# Varying a minibinder against a bacterial thioesterase

Our starting design was a 93-residue minibinder, and its target was a bacterial thioesterase.

Target: MYQHVHSSRYMDYVLAARFDQMERCYKMPMADFQQQGYGWFMATAQMNFKRPLGLGDRFIVRTWIEKFTLIGVMVQFQIVRILDNKLSCDGWFDYVMVSMETSRAVRLPADIRAKYEI

Starting binder: GSDEITYPIAINPVRTKDGKLINEIIFSIREPKSGKEPSREELEEDAEVILAKLKKRVGKDKKEEIKKIIEENAKRAPEWEKILYEILRKRLQ

Computed backbone of the complex, before any changes:
Amino acid sequence: MYQHVHSSRYMDYVLAARFDQMERCYKMPMADFQQQGYGWFMATAQMNFKRPLGLGDRFIVRTWIEKFTLIGVMVQFQIVRILDNKLSCDGWFDYVMVSMETSRAVRLPADIRAKYEI
Amino acid sequence: GSDEITYPIAINPVRTKDGKLINEIIFSIREPKSGKEPSREELEEDAEVILAKLKKRVGKDKKEEIKKIIEENAKRAPEWEKILYEILRKRLQ
């Protein structure tokens, strides 16, 4: 029986790709930020659901930093079904860097921005 | 089922001419069995499908590149998935 994946699971797949990108591509895993007293907070997200995923499906999740903001990054994503190469879902989210001490957004430090630009 | 099992495999990122670094992860979705982790037999079946997808995406002739992808992903895999990576290594040979 073909069953559609619940829409709430799509962001889990996207975030897995983003966390992997932070660690593997940029060498700045989430834990390193936390040890320095910072966290990343998702302030806004938009998801466009175009075609369903089902159990047994294979798909690719793509993520990339589209632009920098004063206090973080905007990440864009795509989920593409492998069998027919059709777009299942796309969208974006804003990640805001937050001080764990004050719970306030902080300006993205210049050294971190430089690492993301290379 | 309401809870699926996924096998995320990160592959090499692509940098576009305008400087965007695009990360790609291949997911394979599997329906869970009665709350149990997959058996070794089920992992053998899953490995066959996953390896076929890697060969199709990366190239059949790219054994060393596929091996590097498998090893990089194995380093960060949860404990129960490590048996899957043992099977993938064997089948790639």
């Amino acid at each position: 029986m073909y069953q559609h994946v619940h829409s709430s699971r799509y962001m889990d797949y996207v975030l897995a790709a983003r966390f992997d990108q932070m660690e593997r591509c940029y060498k700045m895993p989430m834990a390193d930020f936390q040890q320095q007293g910072y966290g990343w907070f998702m302030a806004t997200a938009q998801m466009n659901f175009k075609r369903p995923l089902g159990l047994g499906d294979r798909f690719i999740v793509r993520t990339w930093i589209e632009k920098f903001t004063l206090i973080g990054v905007m990440v864009q994503f795509q989920i593409v079904r492998i069998l027919d190469n059709k777009l299942s879902c796309d969208g974006w989210f804003d990640y805001v860097m937050v001080s764990m001490e004050t719970s306030r957004a902080v300006r993205l430090p210049a050294d971190i921005r430089a690492k993301y630009e290379i | 089922g309401s809870d699926e099992i996924t096998y995320p495999i990160a592959i090499n990122p692509v940098r576009t001419k305008d400087g965007k670094l695009i990360n790609e992860i291949i997911f394979s979705i599997r329906e869970p069995k009665s709350g149990k982790e997959p058996s070794r037999e089920e992992l053998e079946e899953d490995a066959e499908v996953i390896l076929a997808k890697l060969k199709k995406r990366v190239g059949k002739d790219k054994k060393e590149e596929i091996k590097k992808i498998i090893e990089e992903n194995a380093k960060r895999a949860p404990e129960w998935e490590k048996i899957l990576y043992e099977i993938l290594r064997k089948r790639l040979q």

The binder's third strand paired with the target's backbone at G56, D57, F59, V61 and T63. Along it, I25, F27 and I29 faced a largely nonpolar target surface around A17, Y13 and F59, while E24 formed a salt bridge with target R62. The binder's first helix reached target R58 and I82.

All structures and scored outcomes here came from computer predictions, with no experimental confirmation. Mutations always refer to the binder.

## 1. F27I/V49E

F27I/V49E was predicted to bind more tightly than the start and became the running best. In the pairing strand, I27 kept phenylalanine's contacts with target Y13, F59 and V61. On the first helix, E49 only grazed target R58, where valine had packed. Isoleucine suits strands and glutamate complements arginine, but neither mutation could be credited alone.

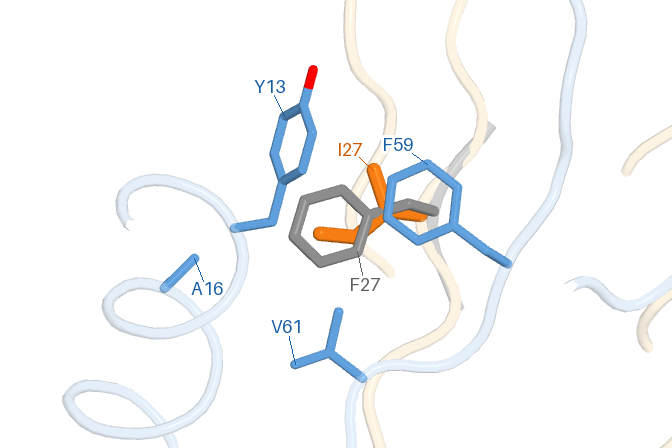
F27I beside target Y13, F59 and V61, with the old side chain gray, the new one orange and target residues blue. Dashes in these pictures mark polar contacts in a single prediction; the discussion ignores those that don't recur across predictions.

## 2. E4F/I83E

E4F/I83E was far inferior by the score. Loop residue E4 had made a salt bridge with target R9 and a hydrogen bond to target Y13; phenylalanine could make neither and lay against target L55. Position 83, in the third helix, had no stable target contact either way, so any harm there was presumably indirect, perhaps through the fold.

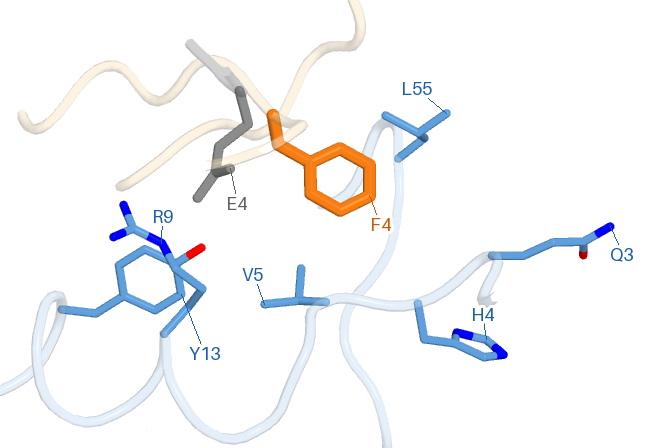
E4F with target R9, Y13 and L55.

## 3. K20F/S28R

With K20F/S28R, predicted binding was far weaker, and the binder could not be placed reliably. In the pairing strand, K20 had touched target W64 and formed a salt bridge with target E66, while S28 had hydrogen-bonded to target R58. Phenylalanine removed a complementary charge and arginine risked repelling R58, though either explanation was conjecture.

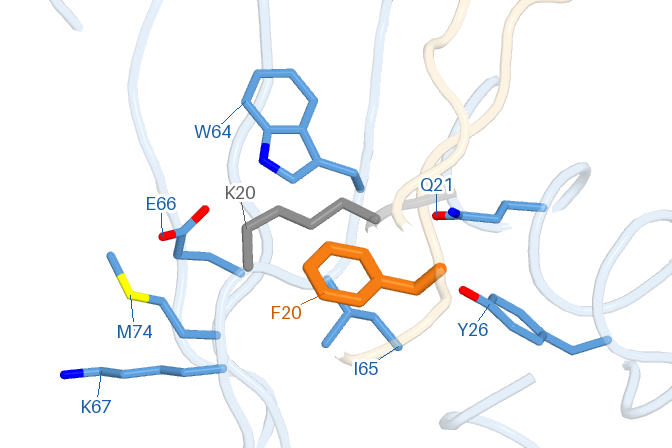
K20F, laid onto the earlier design's pose, near target W64 and E66.

## 4. G1S/K53V

G1S/K53V scored as superior and became the running best. S1 had no lasting target contact. On the first helix, K53 had rested against target R58 and I82, whereas valine touched only I82. Removing a positive charge beside an arginine plausibly helped, although the mutations were not separated. Binder I25 also gained contact with target A16.

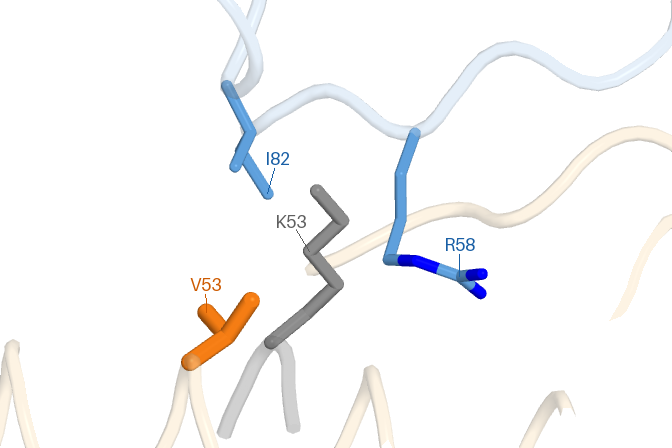
K53V with target R58 and I82.

## 5. S1F/E4D

S1F/E4D left predicted binding essentially unchanged, so the running best stood. F1 reached target A16, while binder I25 lost its contact there. D4 kept the hydrogen bond to target Y13 and formed a salt bridge with target R9. New contacts, then, did not guarantee a gain.

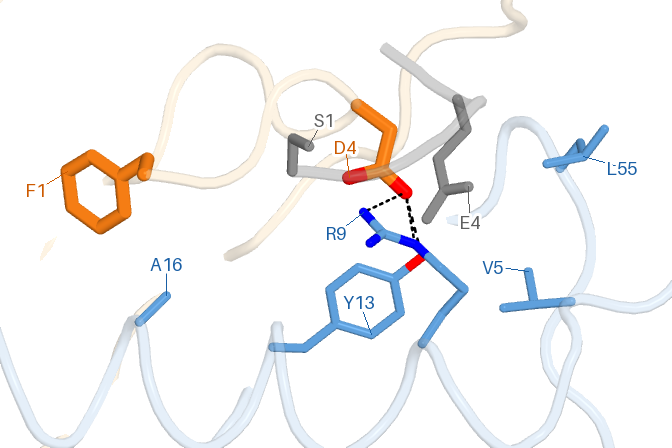
S1F/E4D with target R9, Y13 and A16.

## 6. I27P/S28T

I27P/S28T was predicted to bind far more weakly. Proline has no amide hydrogen to donate, and position 27 lost its backbone pairing with target F59, along with its contact with target Y13. T28 gave up serine's hydrogen bond to target R58. Disrupting the middle of the paired strand was the likeliest cause.

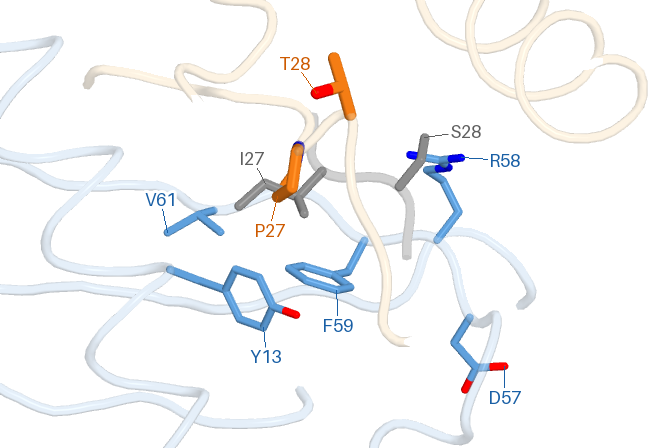
I27P/S28T with target Y13, R58, F59 and V61.

## 7. E4F/I27F

By the score, E4F/I27F was inferior. F4 again abandoned target R9 and Y13, this time for target V5 and L55. F27 retained isoleucine's partners and backbone pairing. Both variants carrying F4 had now lost ground, casting suspicion on a bulky aromatic in that loop.

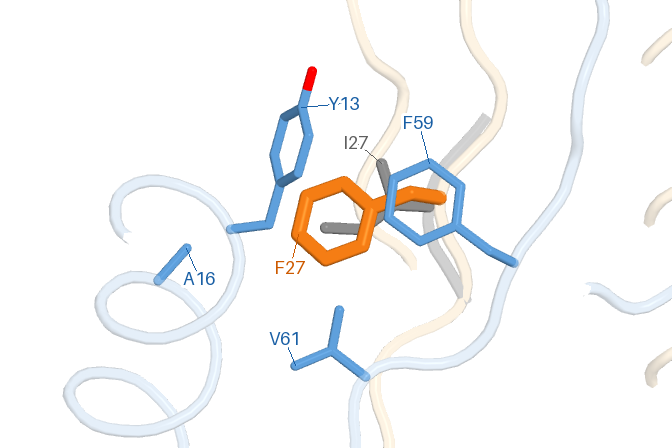
I27F with target Y13, F59 and V61.

## 8. I27L/E49V

Predicted binding was much weaker for I27L/E49V. L27 touched the same target residues as isoleucine. V49 stayed against target R58 but lacked the salt bridge that E49 had by then formed, and binder S28 lost its hydrogen bond to R58. Leucine's different branching might have fitted poorly, but these contacts could not settle the cause.

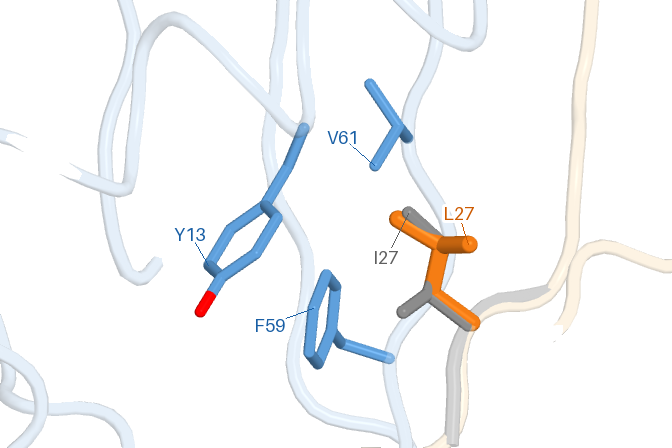
I27L with target Y13, F59 and V61.

## 9. E4G/K20L

E4G/K20L scored about level with the running best and was not kept. G4 gave up target R9 and Y13, while L20 kept target W64 but lost target E66. Neither charge therefore seemed essential. If F4 had been harmful, its bulk was a better explanation than the missing acid.

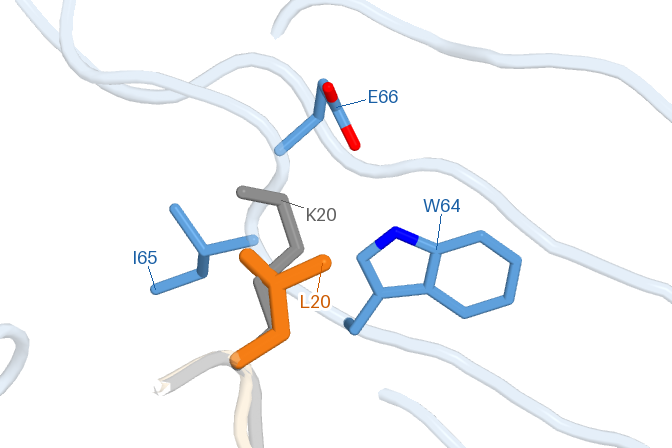
K20L with target W64 and E66.

## 10. E24D/E49L

E24D/E49L proved far inferior by the score. In the pairing strand, D24 retained glutamate's contact with target I60 and salt bridge with target R62. L49 lost the salt bridge to target R58 but added contact with target I82. Aspartate's shorter reach and weaker strand preference might have mattered, although the contacts did not explain so large a drop.

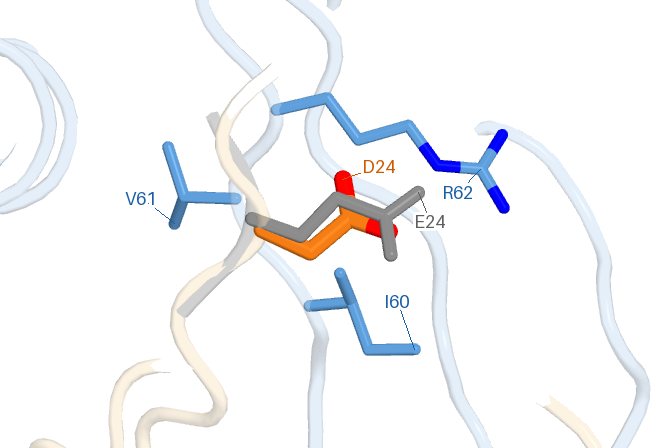
E24D with target I60 and R62.

## 11. I26Y/I29V

The I26Y/I29V variant was predicted to bind more weakly. Y26 extended beyond target R58 to I60 and I82, while binder S28 lost its hold on R58. The smaller V29 kept its backbone pairing but no longer reached target L55. Crowding at 26 and poorer filling at 29 were both plausible.

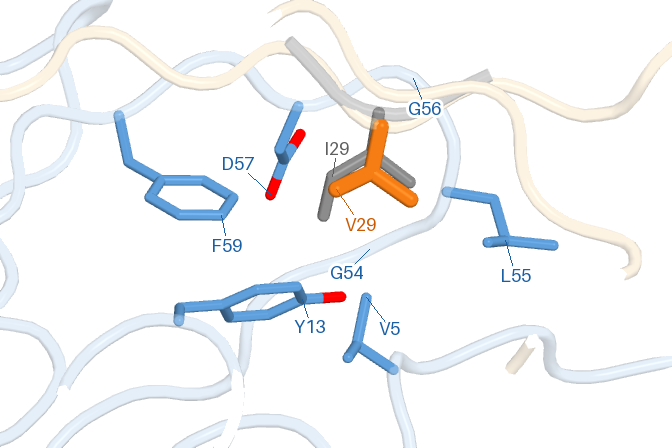
I29V with target Y13, L55 and F59.

## 12. I11T/E31L

I11T/E31L came out inferior by the score. Both loop positions kept their contacts: a backbone hydrogen bond from 11 to target R24, and packing of 31 against target L55. Binder I25 and I26 lost contact with target A16 and R58, respectively, but the cause remained unclear.

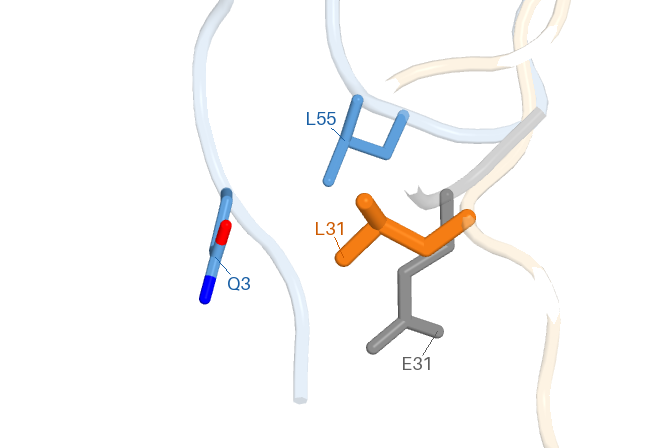
E31L with target Q3 and L55.

## 13. A10S/I27F

A10S/I27F made no appreciable difference to predicted binding and was set aside. In the first strand, S10 stayed against target R24 and added a hydrogen bond to target D20. F27 kept the usual contacts. Unless serine masked a loss, phenylalanine was tolerated, pointing further toward F4 in variant 7.

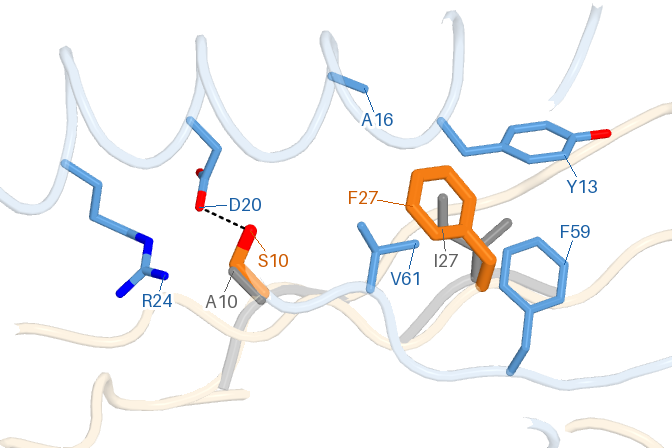
A10S/I27F with target D20, R24, Y13 and F59.

## 14. E4D/E24W

E4D/E24W was predicted to bind much more weakly, with no trustworthy placement on the target. D4 had been tolerated in variant 5, which implicated W24. Tryptophan could not form the salt bridge with target R62, and its large ring might have crowded target I60.

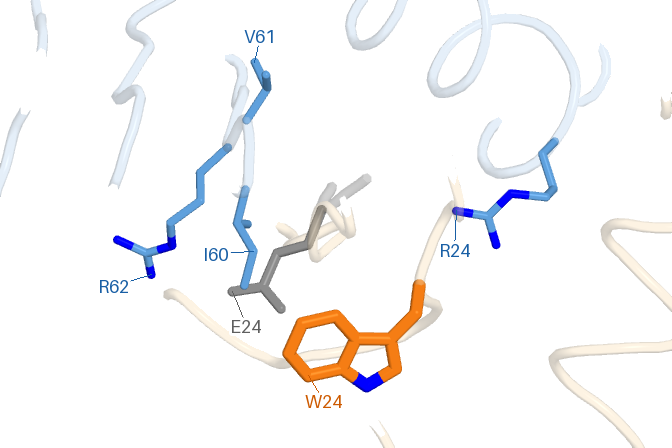
E24W, laid onto the earlier design's pose, near target I60 and R62.

## 15. I11L/E49V

Tighter binding was predicted for I11L/E49V, which became the running best. L11 preserved the backbone hydrogen bond to target R24, so the contacts offered no clear reason for the gain. V49 lay against target R58 without a salt bridge, and binder S28 lost its hydrogen bond there. The same losses had occurred in variant 8, making L27 the likelier problem in that pair.

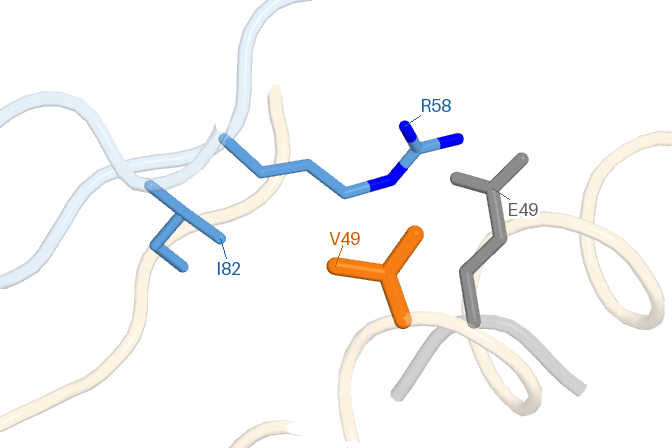
E49V with target R58 and I82.

## 16. I27V/R57A

The score rated I27V/R57A inferior. V27 still paired with and touched target F59 but no longer reached target Y13 or V61. On the first helix, R57 had only brushed target I60, and alanine made no stable contact. An underfilled site at 27 seemed the more likely cause.

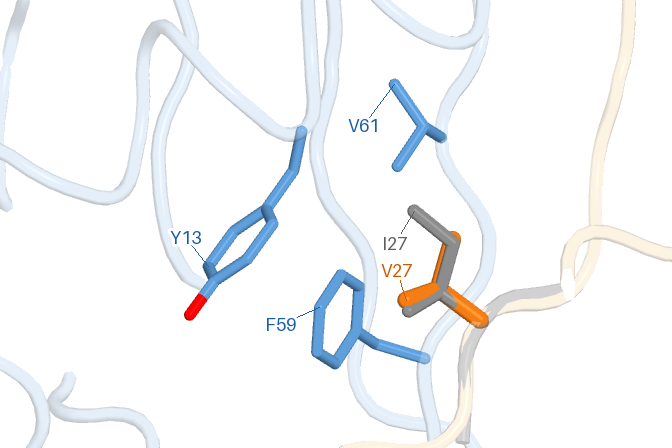
I27V with target Y13, F59 and V61.

## 17. A10S/E31R

With A10S/E31R, predicted binding hardly moved, and the running best stayed. S10 hydrogen-bonded to target D20 and R24, while R31 lay against target L55 despite the charge reversal. The new hydrogen bonds perhaps only replaced ones made with water.

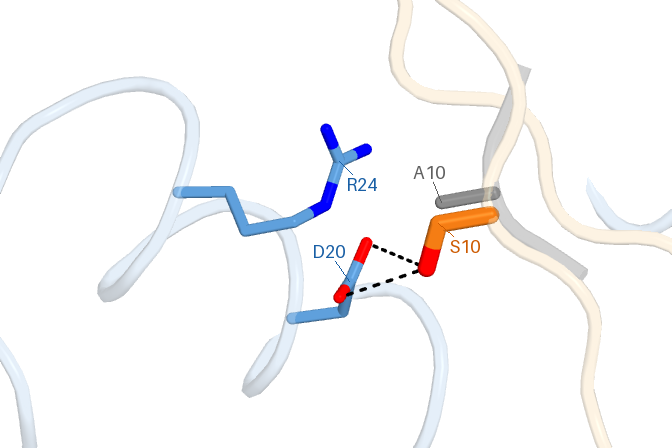
A10S with target D20 and R24.

## What this target wanted

The overall best was variant 15, carrying G1S/I11L/F27I/K53V, with position 49 back to valine. It was predicted to bind far more tightly than the start, with a confidently modelled interface.

Final binder: SSDEITYPIALNPVRTKDGKLINEIIISIREPKSGKEPSREELEEDAEVILAVLKKRVGKDKKEEIKKIIEENAKRAPEWEKILYEILRKRLQ

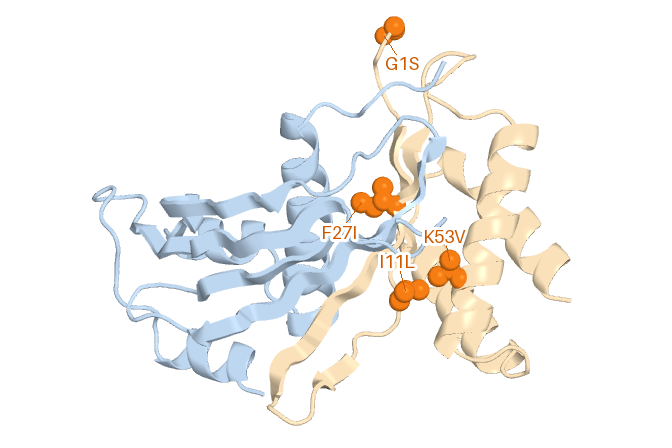
The final complex, with the target pale blue, the binder pale orange and side chains differing from the start as orange spheres.

The predictions favored an unbroken binder strand, paired to the target through N23, I25, I27 and I29. Position 27 suited a substantial nonpolar side chain against target Y13, F59 and V61: isoleucine served, and phenylalanine appeared acceptable. The best designs also kept isoleucine at 26 and 29, glutamate at 24 facing target R62, and small serine at 28. Valine at 53, against target I82, and leucine at 11 each accompanied gains, while 49 accommodated valine or glutamate.

Because mutations came in pairs, the warnings remained inferences. The predictions argued against proline, leucine or valine at 27, aspartate or tryptophan at 24, phenylalanine at 4, and possibly positive charge beside target R58. Extra contacts at the edges brought little; the central strand and its fit appeared to matter most.